# Side-chain chemistry of a minibinder against a MobA-like domain

How can a small helical protein cover exposed nonpolar side chains without stranding the charges and backbone groups beside them? This site on the MobA-like NTP transferase domain-containing protein from Methanobrevibacter poses that problem across a helix, a strand and neighbouring loops.

Target sequence: MLSVSAVITAAGKNSRMRQDQEKRNLPLQNKLTLPFKSKTVIETTIDNVLNTKGIEECAIVLGHYSSEILPLIKDIDDERIKIVMNNPIDVGLSVSLLNGLNNINSDIALCVTADQPTVSSTTFNNILDSILNSSNPNKTISVLRRLDIGKLDTAKGLGMPFAASRCELIDYIKDKDDNLNPILREIFADGFEFYGVEENHPDELININYYSDYESLL

Starting binder: SEEEMVAEVIALFEKLLTPEQFAGFKKLVEKHGPGMSPSEVINYLLKYYARLKNGESPGEIVATDKS

Predicted complex (target, then binder):
Amino acid sequence: MLSVSAVITAAGKNSRMRQDQEKRNLPLQNKLTLPFKSKTVIETTIDNVLNTKGIEECAIVLGHYSSEILPLIKDIDDERIKIVMNNPIDVGLSVSLLNGLNNINSDIALCVTADQPTVSSTTFNNILDSILNSSNPNKTISVLRRLDIGKLDTAKGLGMPFAASRCELIDYIKDKDDNLNPILREIFADGFEFYGVEENHPDELININYYSDYESLL
Amino acid sequence: SEEEMVAEVIALFEKLLTPEQFAGFKKLVEKHGPGMSPSEVINYLLKYYARLKNGESPGEIVATDKS
């Protein structure tokens, strides 16, 4: 049975949220620390990942806002959690993901951004089931669909969350400092099968980038 | 830098911990310290903090530490 671990990227600069908060005369606050449900955005994302079936390790990748985020997660008593600090700190999303991938040991990686607290454990289970039950997990990427459900014929609408072979993903990302989507398009062009998994609720498709995104989910 | 960020995180836990609890953390870092990366220090601090929350004393944790 293929092993599964998760990487949660939480290393961004929070620039769009900060700019929107300034325009609205709101207190400046990192989007991941905003209240959500009974916790925060990042705590909710971590809980949803840790409640996903079969997760052996959970790497949380931190950067610019580590000192604000760590106090929120220090009380999560789960031995699967591993903190990964970006070094250097000012790197793109693909490098943050690579840093997490290099700090887990699994066949399959569930790759998650912390700004999607609405993605349920049920949806993560469906993403994992899609790759684990594929004919060739090493050449399959299972993604929460933005466009089409099922086998994808286009590289449009790719992004997190997704599941992929850990080793294959590392090979495509290493020695690059790009946004993640160009790398995913390269993987698609090289003949990997991408499978679009349907959301269980429309809110799961919302990234929290602006304060208005956050408000829409309250 | 990563070192500056780690220093900020350690300072945060110093405010959260009693002097005795923080001294126990420093003893463990000194025991393992040469060769620990900044990420390793943070993960060690989190594990130490979890053991304190589970009712172990700083003395118990230091005395029973294997790694």

All structures and binding effects here are a prediction model's estimates, presumably reasonable but never measured. Each mutant is built from and compared with the reference, the best design up to that point.

## Y49R/K53A

Q: What does Y49R/K53A do in binder helix 3?

A: The mutant ranks lower. In the reference, Y49 rests against target K74 and hydrogen-bonds to target D75, with which binder K53 forms a salt bridge and a backbone hydrogen bond. The mutant cannot be placed reliably. Losing the hold on D75 may matter, but neither replacement is isolated.

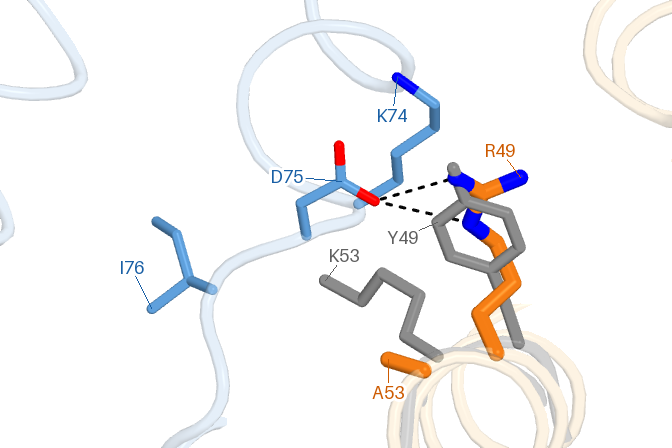
Y49R/K53A near target K74, D75 and I76, with old side chains gray, new ones orange and target residues blue. The close-ups each come from a single predicted structure, whose polar contacts are dashed; some don't hold up in repeat predictions, and the text doesn't count them.

## S39L

Q: How does S39L, early in helix 3, fare?

A: Predicted binding is reduced. Binder S39 hydrogen-bonds to the backbone of target M85. Leucine adds bulk and lacks a hydroxyl, which probably hinders close approach to the strand, although its own contacts are uncertain.

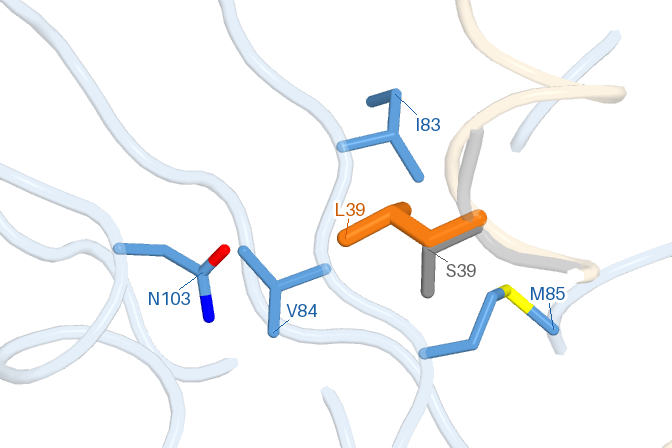
S39L laid onto the earlier pose, beside target I83, V84 and M85.

## M5Y/E8Y

Q: What follows when M5Y/E8Y puts tyrosines on helix 1?

A: The pair is predicted to be damaging. Binder M5 nestles among target H64, S66, M85 and I89, while binder E8 hydrogen-bonds to target S67. Rigid rings may fit less readily than these flexible chains, but no dependable arrangement emerges, and either replacement could be responsible.

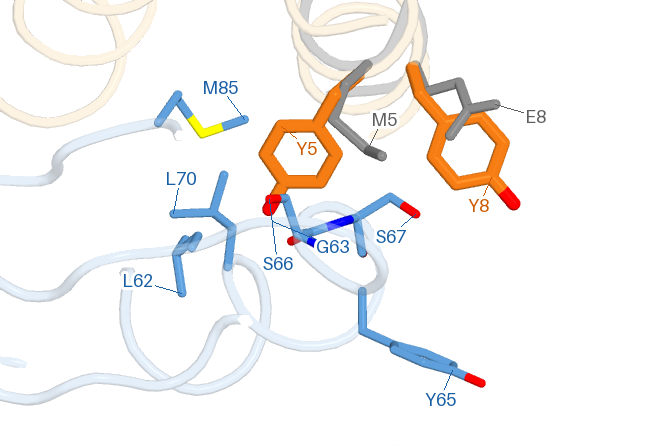
M5Y/E8Y laid onto the earlier pose, near target S66, S67, L70 and M85.

## L46K

Q: What is the effect of L46K in the middle of helix 3?

A: It is predicted to destabilize the complex. Binder L46 lies against target K74 and I83. The mutant's binding geometry is unresolved, but lysine would presumably bury a positive charge beside another.

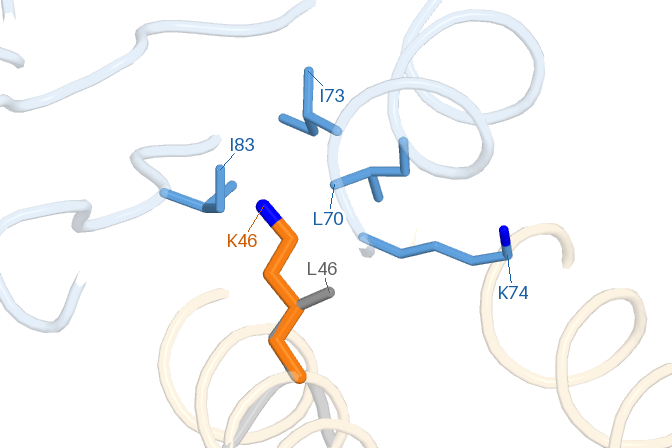
L46K laid onto the earlier pose, among target L70, I73, K74 and I83.

## A50R

Q: How does A50R, a turn further along, compare?

A: It ranks higher and becomes the reference. Alanine only grazes target D77, whereas arginine brushes target I76, D77, D78 and I81. These contacts are light, so attraction to the acidic loop is a plausible reason. Binder I42 also gains target M85, while binder M5 loses target S66 and binder K53 loses its bond to the target D75 backbone.

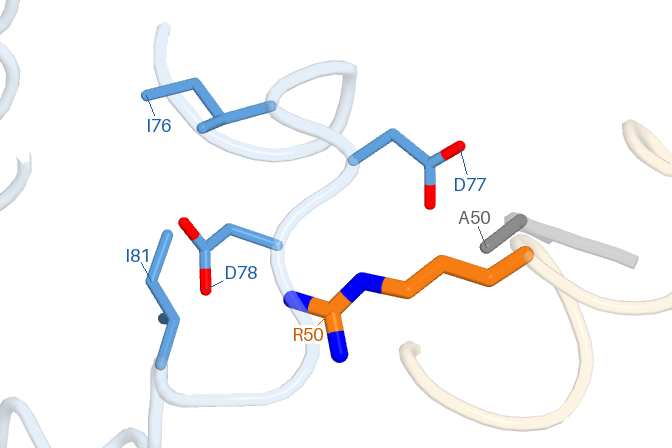
A50R beside target I76, D77, D78 and I81.

## N54Y

Q: What happens with N54Y, late in helix 3?

A: This mutant ranks lower. Asparagine scarcely reaches target D77; tyrosine leans on it and hydrogen-bonds to the target D75 backbone. Binder N43 also gains target K82. These added contacts do not explain the decline.

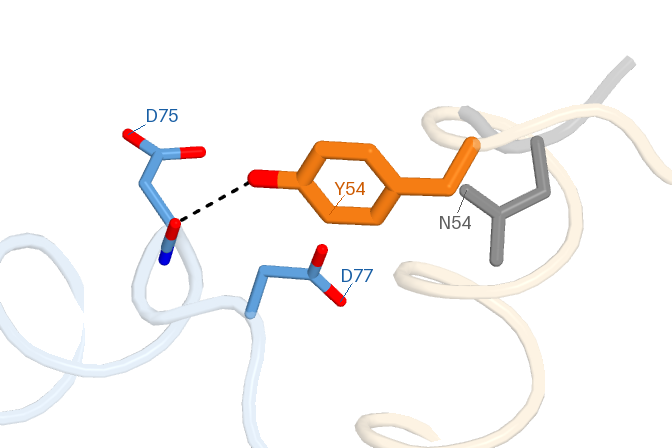
N54Y with target D75 and D77.

## F13D

Q: How does the complex respond to F13D in helix 1?

A: Predicted binding is sharply reduced. Binder F13 contacts target K74, probably along its hydrocarbon stem. Aspartate could in principle pair with lysine, yet the mutant has no trustworthy placement. Removing the ring may cost both nonpolar cover and packing within the binder.

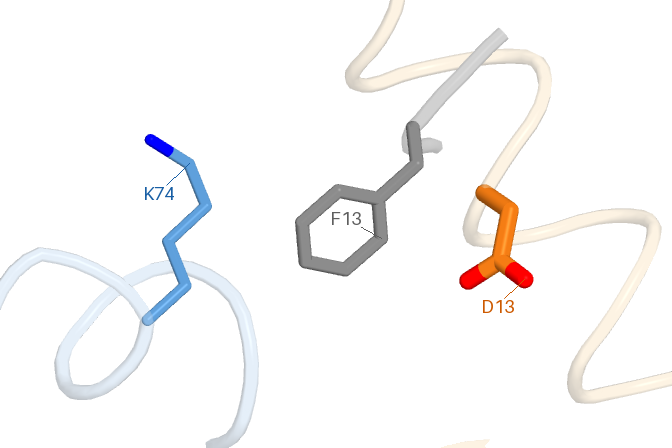
F13D next to target K74.

## N54R/G59A

Q: Where does N54R/G59A, in helices 3 and 4, rank?

A: It ranks higher, and both replacements are carried forward. Binder R54 turns a glancing contact with target D77 into salt bridges with D77 and E79. Binder position 59 has no lasting target contact before or after. Charge pairing is the likelier cause, though alanine may steady its helix. Meanwhile, binder N43 gains target K82 and binder V9 loses target L70.

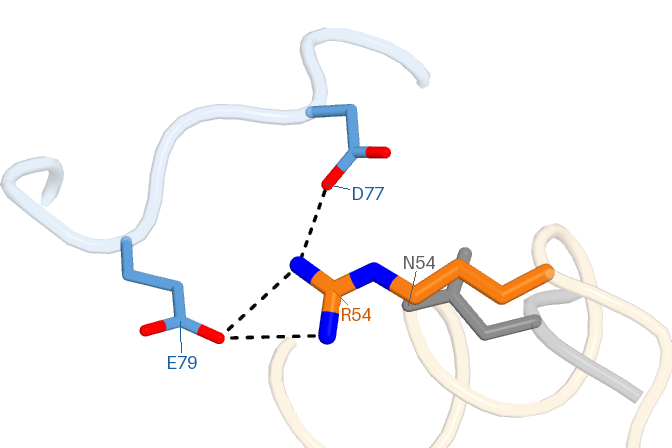
N54R with target D77 and E79.

## S39Y

Q: What does an aromatic replacement, S39Y, do in helix 3?

A: It is predicted to be severely damaging. The serine that bonds to the target M85 backbone is gone, and no reliable complex is modelled. Tyrosine has a hydroxyl too, so this result and S39L together suggest that space is limiting.

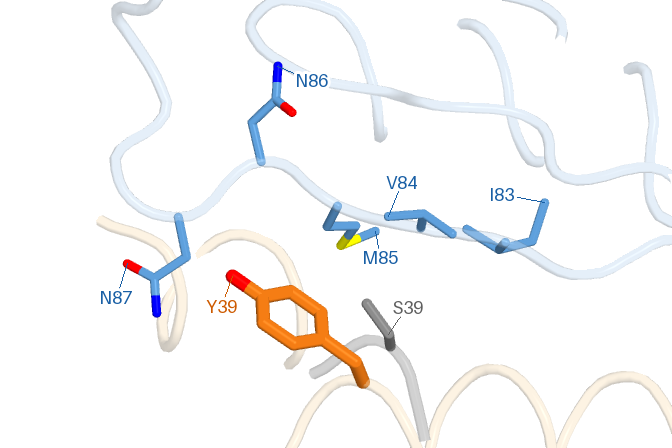
S39Y beside target residues I83 through N87.

## N43M

Q: How does N43M in helix 3 affect the prediction?

A: The mutant ranks lower. Binder N43 touches target K82 and I83 and hydrogen-bonds to the I83 backbone. Methionine instead meets target V84 and M85, and the binder shifts. Helix 1 gains contacts, but binder P38 and S39 lose their hold on target M85, and binder I42 leaves target L70. The amide apparently keeps the binder aligned with the strand.

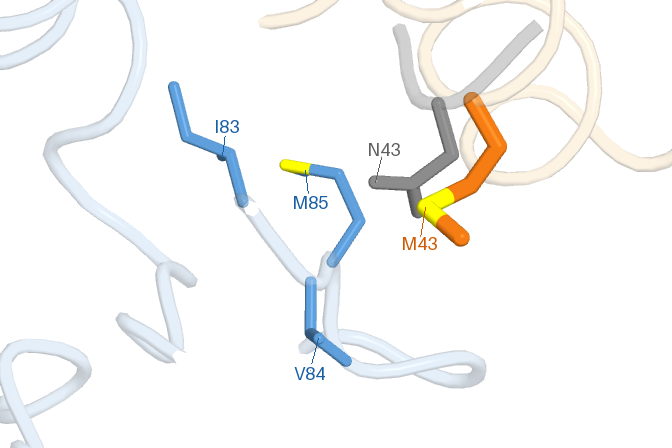
N43M near target I83, V84 and M85, with the old binder laid onto the new pose.

## L12G/I42L

Q: What comes of L12G/I42L, spanning helices 1 and 3?

A: The pair is predicted to destabilize the complex greatly. Glycine gives up binder L12's contact with target L70, while binder L42 keeps target L70 and M85 but loses I83. Binder V9 regains target L70, and binder P38 loses target M85. Poorer nonpolar packing is a likely cause, though this mutant cannot apportion it between the replacements.

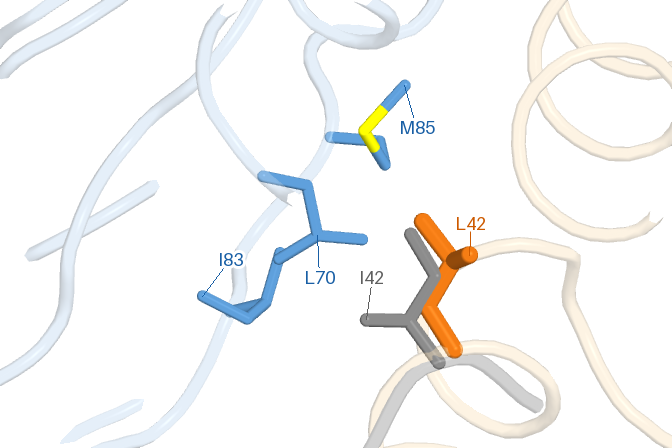
I42L among target L70, I83 and M85.

## I42W

Q: How does I42W in helix 3 fare?

A: It ranks far lower. Binder I42 sits among target L70, I83 and M85. Tryptophan is probably the wrong size and shape for that space, although the prediction leaves its position unsettled.

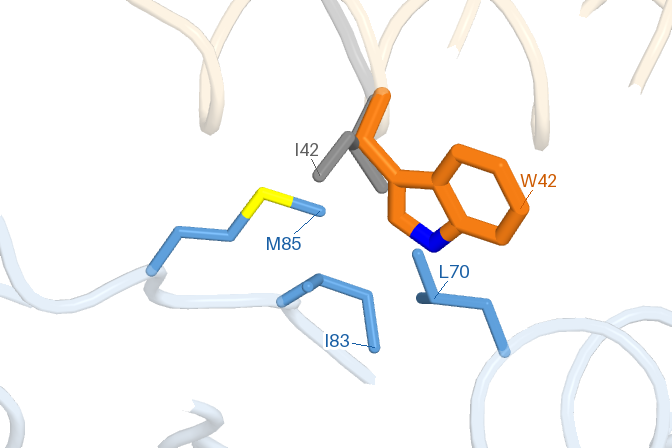
I42W among target L70, I83 and M85.

## L45F

Q: What does L45F in helix 3 change?

A: Predicted binding is greatly improved, making this the reference. Leucine has no persistent target contact, but phenylalanine reaches target K74, plausibly covering its hydrocarbon stem. Binder L12 gains target S67 and binder L16 gains target P71, suggesting that helix 1 also seats better.

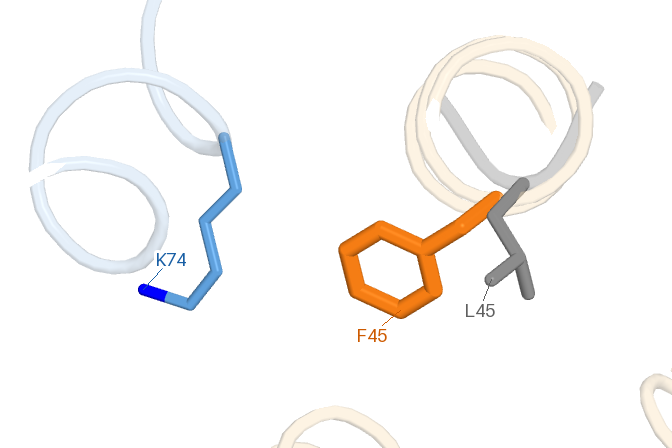
L45F next to target K74.

## L12F/L16K

Q: How does L12F/L16K on helix 1 compare?

A: It is predicted to be highly damaging. Binder position 12 keeps target L70 and P71 but loses S67; binder position 16 keeps target K74 but loses P71. Crowding by the ring or repulsion between lysines could be responsible. A new salt bridge from binder R50 to target E79 and contact between binder M5 and target N87 do not compensate.

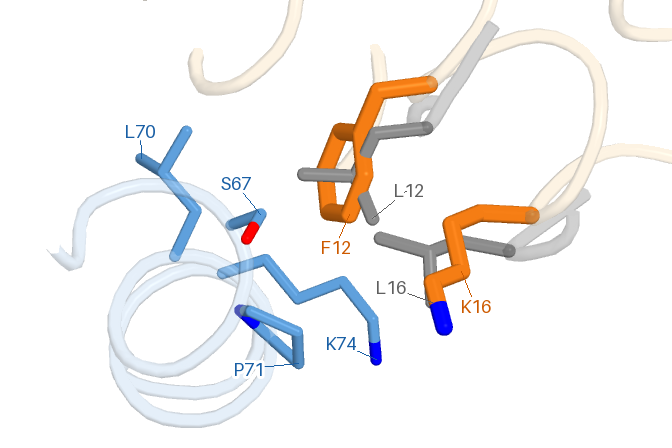
L12F/L16K with target S67, L70, P71 and K74.

## I10L/S37T

Q: What results from I10L/S37T, in helix 1 and a loop?

A: Predicted binding is essentially unchanged, and the reference stays. Neither position engages the target steadily before or after, which may explain the tolerance. Binder M5 picks up target N87 without evident benefit.

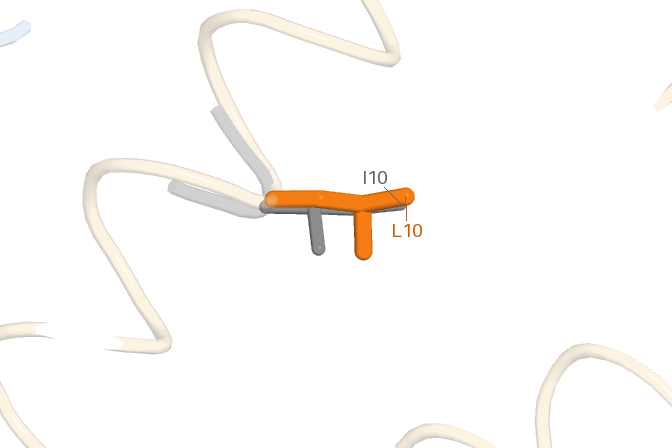
I10L, with no target residue close enough to draw.

## I42L

Q: What does I42L do by itself?

A: It ranks far lower. Leucine touches target L70, I83 and M85, just as isoleucine does, and binder M5 gains target N87, so the contacts alone offer no explanation. Moving the side chain's branch point may spoil a close fit. This replacement could also account for much of the L12G/I42L result, though that mutant has a different reference.

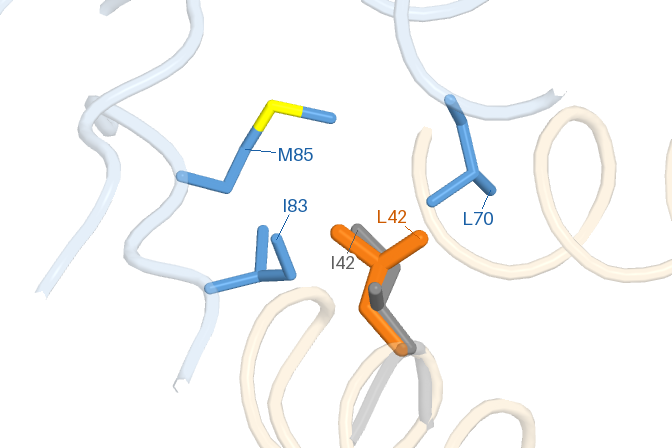
I42L beside target L70, I83 and M85.

## S37T

Q: How does the loop replacement S37T fare alone?

A: It is predicted to be tolerated, ranking about level with the reference, and is not kept. Neither serine nor threonine holds a target contact here. Binder M5 gains target N87 and binder L12 loses target P71, with little net effect.

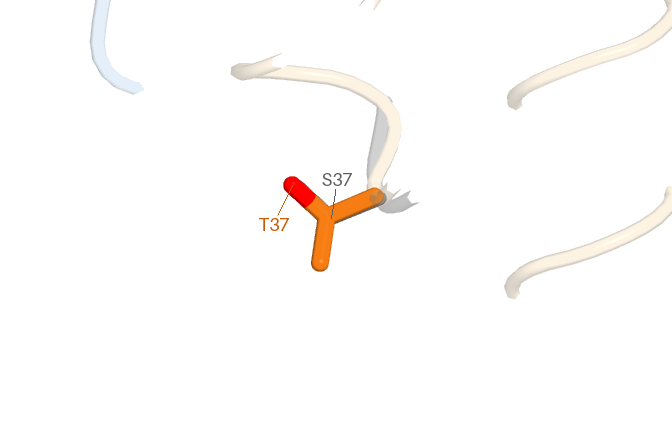
S37T, with no target residue near enough to show.

## The overall best design

The best design carries L45F/A50R/N54R/G59A and ranks far higher than the start, with a confidently predicted interface.

Its sequence: SEEEMVAEVIALFEKLLTPEQFAGFKKLVEKHGPGMSPSEVINYFLKYYRRLKRGESPAEIVATDKS

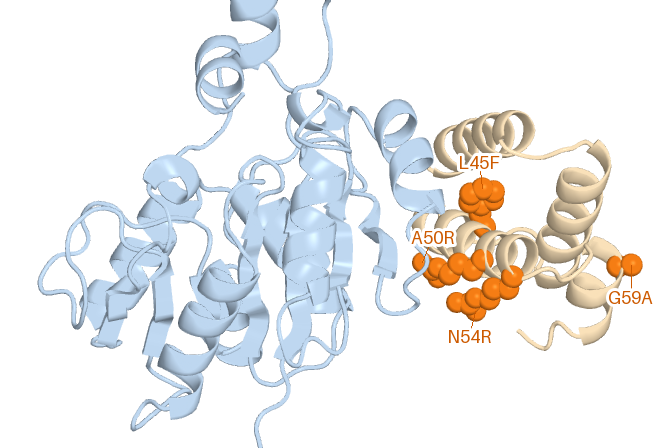
The final complex, with the target pale blue, the binder pale orange and side chains that differ from the start as orange spheres.

## What this target wants

The predictions favor a closely fitted nonpolar centre. Binder I42 meets target L70, I83 and M85, flanked by binder M5, L12, L16 and P38. Binder F45, L46 and Y49 surround target K74 with aromatic and aliphatic surface, and Y49 also hydrogen-bonds to target D75.

Along the strand, they favor compact polar side chains, with binder S39 and N43 bonding to the backbone of target M85 and I83, respectively. At the acidic loop they favor arginine: in the final model, binder R50 bonds to the target D78 backbone and touches E79, while binder R54 pairs with target D77 and E79.

On the binder, the predictions argue against bulk at 39, leucine or tryptophan at 42, methionine at 43 and tyrosine at 54. They also disfavor aspartate at 13 and lysine at 46, suggesting that target K74 is better approached with nonpolar surface than with charge.